Target, DUF2513 domain-containing protein from Listeria: MKINYDCIRDVLLSVRDQEEYGDLHSDFFTESLGDKYSFHELANAVSLILYEGLAVGDYPTGNMDGNYDYIIRFLTVSGDQFINSVKDDSVWSKAKEEVKNNPIQTLFSFAQIAVSFFR

Starting antibody Fv, with heavy (HC) and light (LC) chains each numbered sequentially: VH: QVQLVQSGAEVKKPGSSVKVSCKASGYTSDDYEDSWVRQAPGQGLEYLGYIISFIDTINYNEKFKGRVTITADKSTSTAYMELSSLRSEDTAVYYCARFSNGDKNETSSSVWGQGTMVTVSS VL: DVVMTQSPLSLPVTLGQPASISCRSSQSLLSSSGYQRLNWFQQRPGQSPRRLIYKASIRSSGVPDRFSGSGSGTDFTLKISRVEAEDVGVYYCMQGLQGPFTFGQGTKLEIK

Modelled complex:
Amino acid sequence: MKINYDCIRDVLLSVRDQEEYGDLHSDFFTESLGDKYSFHELANAVSLILYEGLAVGDYPTGNMDGNYDYIIRFLTVSGDQFINSVKDDSVWSKAKEEVKNNPIQTLFSFAQIAVSFFR
Amino acid sequence: QVQLVQSGAEVKKPGSSVKVSCKASGYTSDDYEDSWVRQAPGQGLEYLGYIISFIDTINYNEKFKGRVTITADKSTSTAYMELSSLRSEDTAVYYCARFSNGDKNETSSSVWGQGTMVTVSS
Amino acid sequence: DVVMTQSPLSLPVTLGQPASISCRSSQSLLSSSGYQRLNWFQQRPGQSPRRLIYKASIRSSGVPDRFSGSGSGTDFTLKISRVEAEDVGVYYCMQGLQGPFTFGQGTKLEIK
Repeated sequence: MKINYDCIRDVLLSVRDQEEYGDLHSDFFTESLGDKYSFHELANAVSLILYEGLAVGDYPTGNMDGNYDYIIRFLTVSGDQFINSVKDDSVWSKAKEEVKNNPIQTLFSFAQIAVSFFR
Repeated sequence: QVQLVQSGAEVKKPGSSVKVSCKASGYTSDDYEDSWVRQAPGQGLEYLGYIISFIDTINYNEKFKGRVTITADKSTSTAYMELSSLRSEDTAVYYCARFSNGDKNETSSSVWGQGTMVTVSS
Repeated sequence: DVVMTQSPLSLPVTLGQPASISCRSSQSLLSSSGYQRLNWFQQRPGQSPRRLIYKASIRSSGVPDRFSGSGSGTDFTLKISRVEAEDVGVYYCMQGLQGPFTFGQGTKLEIK
């Protein structure tokens, strides 16, 4: 499955931009990011974010209706650090180009690549 | 458009296993939930489990205590349900169903396979 | 397990008349995201089931607008505004909130 790194960054940025803790449900992301990303891409991005421990929330679950729910409650310290590593667009572009030919397994590996381009 | 075609009827002995296939054909979206449901003769519907494709999330009905295995082969567009340690009460029609999120301005849709009769008798 | 109870179990209806089917759950079907996780399915004689309604009130693609769903919490209703001959079959409600997902007993709709 191909990782959409732009979707992941946009999701994390959307969560960070909230002023207070509160559950962000799949509808929030569909409303704010649904013009850029499919429902499917958003659910996958959130699943990876939760799996990697960048946020606290609930994974997508089935319900025999095709509109699986998910939740992000808040970013972890690791999530905030990830955003800080990748928020610069120039660094972001360089990191994505590096990963294009060297597939990685984790978002932490992506962040380490991004940090290497700060300097 | 999208069709789900299931494998043919099977007659099995108690203690054996059955693997039912469900092949998708036609136009398909990327975001769907594939579910398995069975119906004993003259009875209602019973949930077996689901897989959310793309993120590989799987859930099983605990009543089957690990006897059910759901898998998918994306290269052939085929999903599988395997039920092991068959008992006579497992005699039923087994259905696969696909529930798709509507893209953009569309509502969710569903497609069902034709069903696979599994008969367990000694 | 969440118990789903349908009423009536048998529903004879005159063509062109409305029909109503009740479904009650043993616990609330309201998800943490604010949706009612209640589905309605139709199974015509000799056919596979098909989904009519999801999230208690939203029609699936291709379902005629004479079908409507309503309700919240533990009490749900499927309505058919004008029954047609093709509506004969068994109707099931299903909860998709808590595993294992469970169905009602079914309501057999017949033309009298």

Every binding outcome here is computed from predicted structures, and neither structures nor outcomes are measured.

## Mutant 1

The replacements are HC D to S at position 30, E to N at 33 and Y to N at 50, with LC S to N at 31. Computed binding goes down sharply. In the starting design, HC E33 hydrogen-bonds to the target backbone at N63, M64 and G66, and HC Y50 at G62. Shorter asparagines may not reach this loop, but the mutant cannot be placed reliably.

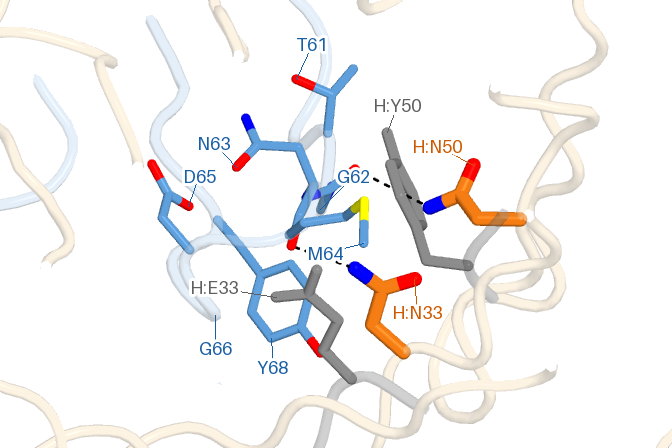
HC E to N at 33 and Y to N at 50 (old side chains gray, new orange) beside target G62, N63, M64 and G66 (blue). Each close-up shows one of several predicted models, with close polar atoms joined by dashes; only those that persist from model to model count as bonds in the text.

## Mutant 2

HC D to S at position 30 and F to V at 99, with LC Y to N at 35 and R to Y at 37, are together predicted to be neutral. LC R37's salt bridges to target D65 and D69 disappear, but LC N35 and Y37 both hydrogen-bond to D69, perhaps compensating. HC V99 still touches target M64. The starting design remains the running best.

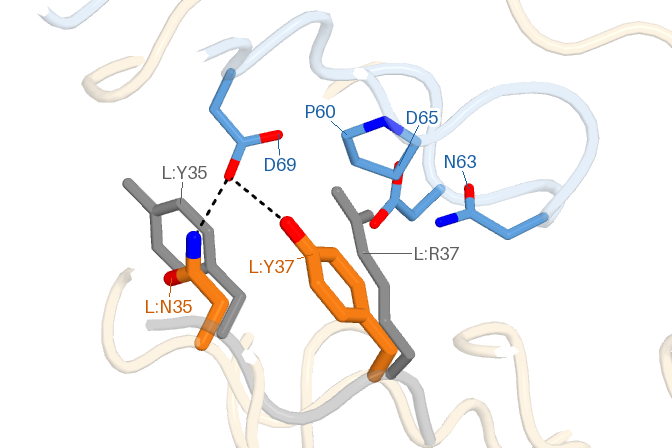
LC R to Y at 37 and Y to N at 35 near target D65 and D69, with the old binder overlaid on the new pose.

## Mutant 3

With HC Y to K at position 50 and LC S to D at 31, S to N at 32 and R to Y at 37, the antibody is predicted to bind worse. Its pose is uncertain. Possible costs are removing HC Y50 from target G62 and putting acidic LC D31 near target D69.

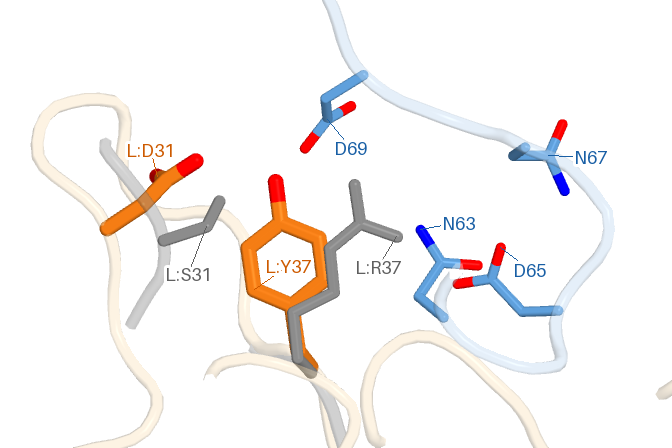
LC R to Y at 37 and S to D at 31 near target D65 and D69, with the mutant overlaid on the earlier pose.

## Mutant 4

This mutant combines HC Y to K at position 50, F to G at 54 and S to G at 100 with LC Y to M at 54. It is predicted to bind far worse. No dependable pose emerges, but the aromatic rings removed had covered target G62 (HC Y50), H40 and N44 (HC F54), and D65 (LC Y54), suggesting lost packing.

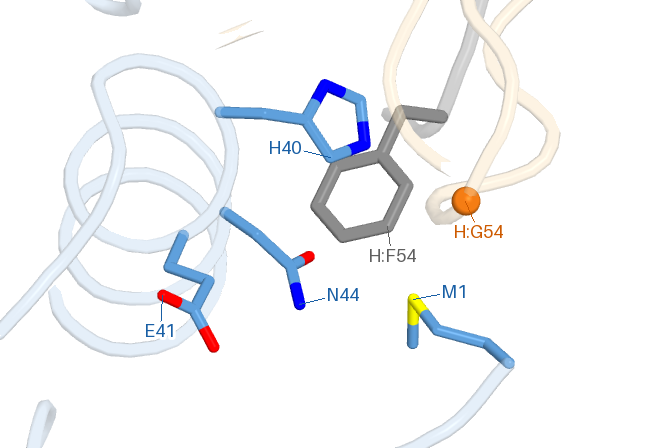
HC F to G at 54 beside target M1, H40 and N44.

## Mutant 5

HC takes D to E at position 31 and N to D at 101. Computed binding goes up, making this the running best. The longer HC E31 reaches target M1 as well as H40. HC D101 keeps the contact with target F39 and adds hydrogen bonds to H40's backbone and side chain. Carboxylates pair well with histidine, which may explain the gain, though neither replacement is tested alone.

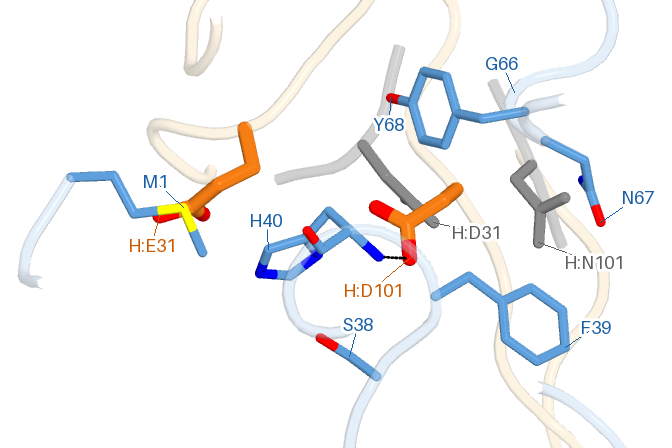
HC N to D at 101 and D to E at 31 around target M1, F39 and H40.

## Mutant 6

HC I to R at position 55 with LC S to T at 33 is predicted to be deleterious. HC R55 hydrogen-bonds to target S47 but gives up isoleucine's packing against N44 and P60. LC T33 keeps the hydrogen bond to target D69 and touches I71, but loses the bond to S26. Either trade could be responsible.

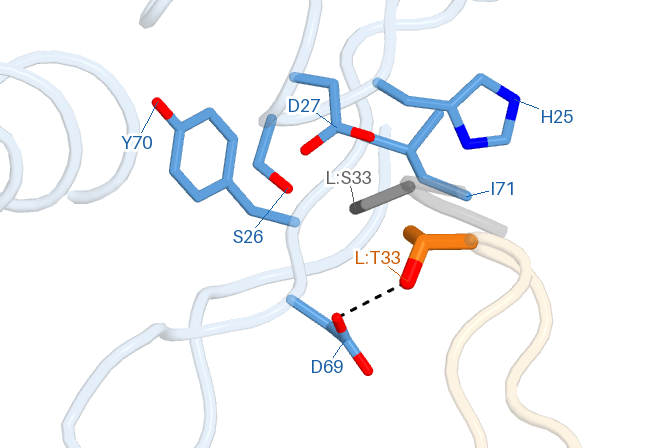
LC S to T at 33 near target S26, D69 and I71.

## Mutant 7

After HC Y to L at position 50 and F to Y at 99, plus LC R to K at 37 and F to L at 101, computed binding goes down. LC K37 hydrogen-bonds to target N67 instead of forming salt bridges with D65 and D69, perhaps because lysine lacks arginine's broad charged group. HC L50 cannot hydrogen-bond to target G62, while HC Y99 and LC L101 cover less of that loop.

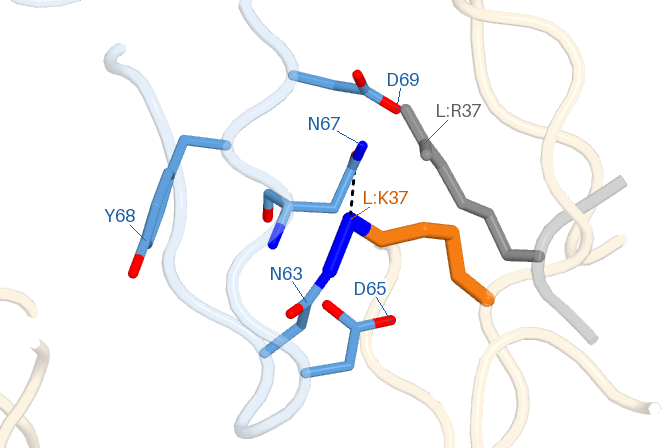
LC R to K at 37 among target D65, N67 and D69.

## Mutant 8

Here HC F to E at position 54 and T to L at 57 join LC S to N at 32 and R to H at 37. The set is predicted to be strongly deleterious, and the binding geometry is unresolved. Glutamate puts charge where HC F54 lay against target M1, H40, A43, N44 and Y68. Histidine, shorter and mostly neutral, probably cannot maintain LC R37's salt bridges.

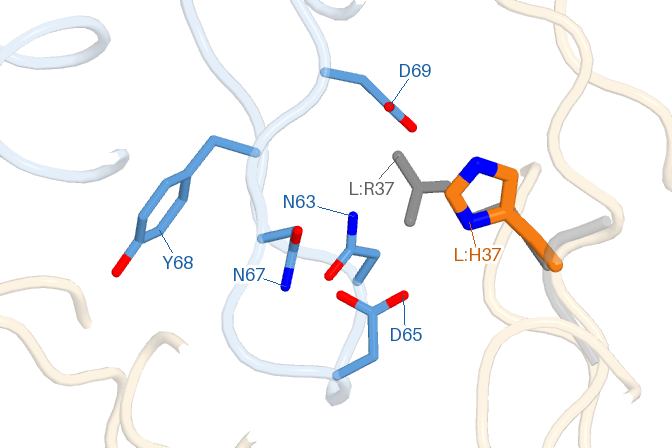
LC R to H at 37 near target D65 and D69, with the mutant overlaid on the earlier pose.

## Mutant 9

The replacements are HC I to L at position 55 and T to R at 57, with LC G to H at 99 and F to L at 101. This mutant is predicted to bind far better and becomes the running best, retaining HC E31 and D101.

HC L55, branching farther from the backbone than isoleucine, trades target S47 for A43 and Y68 while keeping N44 and P60. HC R57 lies against target Y59, whereas threonine only grazed P60. LC H99 hydrogen-bonds to the target G62 backbone, where glycine made no lasting contact, and HC Y50 loses its own bond there. The smaller LC L101 leaves target G62 but keeps N63 and M64, possibly making room for the histidine. No single replacement can be credited.

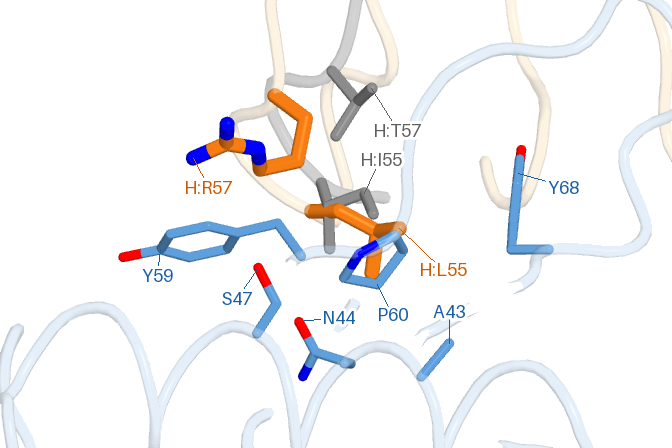
HC I to L at 55 and T to R at 57 beside target A43, Y59, P60 and Y68.

## Mutant 10

HC E to K at position 33, Y to R at 50 and F to Y at 99 accompany LC R to K at 37. Computed binding goes down steeply, leaving no trustworthy pose. HC E33 had hydrogen-bonded to the backbone of target N63 and M64. Lysine cannot accept such bonds, and neighbouring positive charges at HC 33 and 50 may repel.

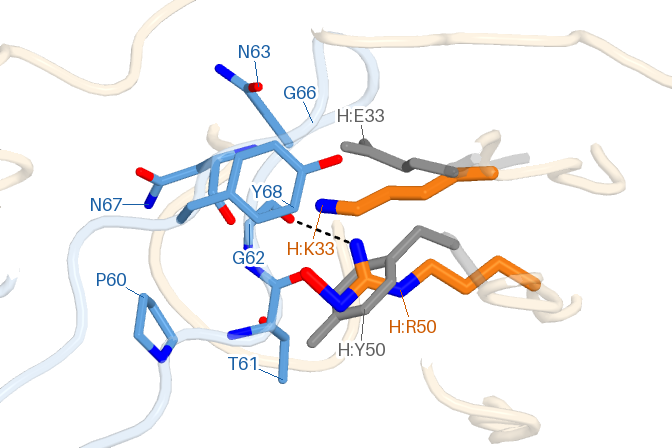
HC E to K at 33 and Y to R at 50 near target T61, G62, N63 and Y68.

## Mutant 11

With HC Y to F at position 50, I to L at 52 and L to I at 55, plus LC S to G at 32, the antibody is predicted to bind much worse. HC F50 and L52 preserve the old contacts, but HC I55 loses target A43, N44 and Y68, and LC G32 loses target I71. Branching at HC 55 may matter, although the contacts do not fully explain so large a drop.

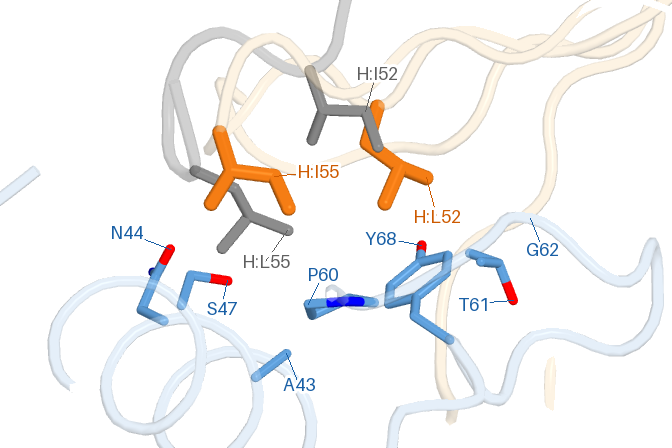
HC L to I at 55 and I to L at 52 among target A43, N44, P60 and Y68.

## Mutant 12

HC R to I at position 57 and D to N at 101 come with LC H to G at 99 and L to F at 101. The combination is predicted to be highly deleterious. HC I57 touches target P60 instead of Y59, HC N101 hydrogen-bonds to target G66 and N67 instead of H40, and LC G99 loses the bond to target G62. HC L55 remains, so it seems insufficient by itself to sustain the earlier gains.

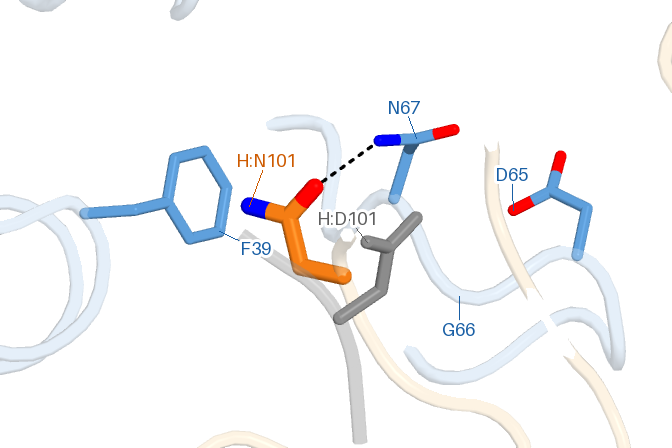
HC D to N at 101 near target F39, D65, G66 and N67.

## Mutant 13

HC E to S at position 31 and LC S to G at 32 leave computed binding about unchanged, and the running best stays. HC S31 still touches target H40 but loses the hydrogen bond to it and the contact with M1. LC G32 only brushes target H25 and D27. Both old side chains appear dispensable, which points to the HC replacements as the likelier cost in mutant 11.

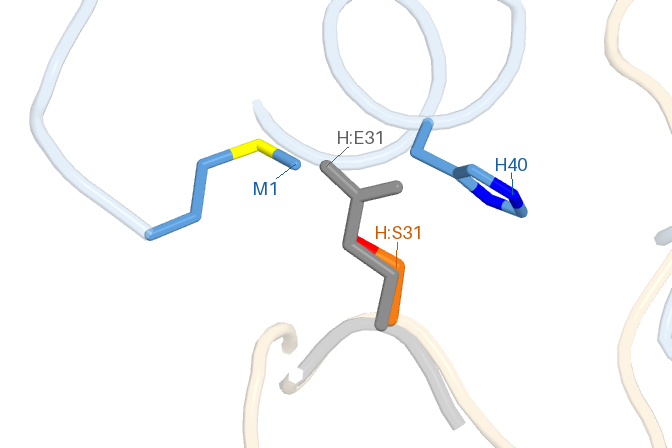
HC E to S at 31 beside target M1 and H40.

## Mutant 14

Carrying HC Y to Q at position 50 and LC L to T at 101, this mutant is predicted to bind far worse. HC Q50 scarcely reaches target T61 and G62, and LC T101 no longer holds target N63 and M64. These smaller, polar side chains probably leave the loop poorly supported.

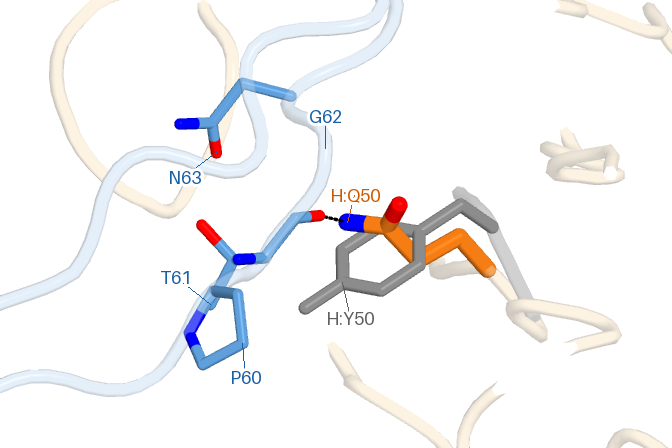
HC Y to Q at 50 near target T61 and G62.

## What the predictions favor

The overall best is mutant 9, which carries HC E31, L55, R57 and D101 with LC H99 and L101, and is predicted to bind far better than the start: VH: QVQLVQSGAEVKKPGSSVKVSCKASGYTSDEYEDSWVRQAPGQGLEYLGYIISFLDRINYNEKFKGRVTITADKSTSTAYMELSSLRSEDTAVYYCARFSDGDKNETSSSVWGQGTMVTVSS VL: DVVMTQSPLSLPVTLGQPASISCRSSQSLLSSSGYQRLNWFQQRPGQSPRRLIYKASIRSSGVPDRFSGSGSGTDFTLKISRVEAEDVGVYYCMQGLQHPLTFGQGTKLEIK

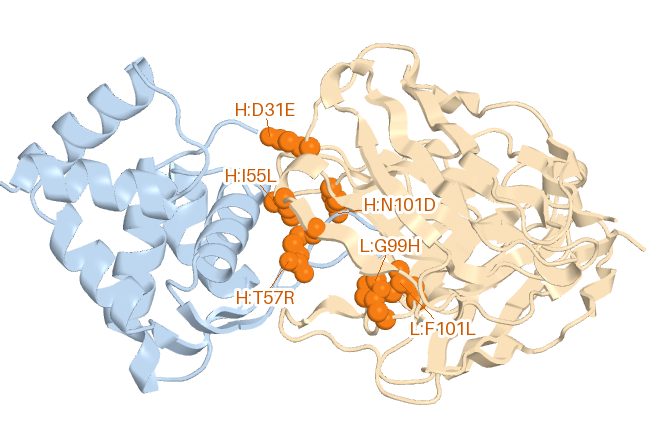
The final complex, with the target pale blue, the binder pale orange and side chains that differ from the start as orange spheres.

The predictions favor enclosing the target loop from Y59 to D69. Target M64 sits in a hydrophobic pocket between the chains, including HC V37, Y47, F99 and W112 and LC F41, M94, L101 and F103. The loop backbone suits hydrogen-bonding partners such as HC E33 and LC N39 and H99, with HC Y50 packed alongside. Acidic target D65 and D69 suit arginine at LC 37, though tyrosine is tolerated in one combination. Around this core, the favored set has leucine at HC 55 against target A43 and Y68, arginine at HC 57 against target Y59, and aspartate at HC 101 near target H40. HC 31 and LC 32 tolerate smaller residues.

The predictions disfavor every mutant that replaces HC E33, Y50 or F54, as well as those with arginine at HC 55 or threonine at LC 101. Because replacements always come in groups, these position-by-position preferences remain inferences.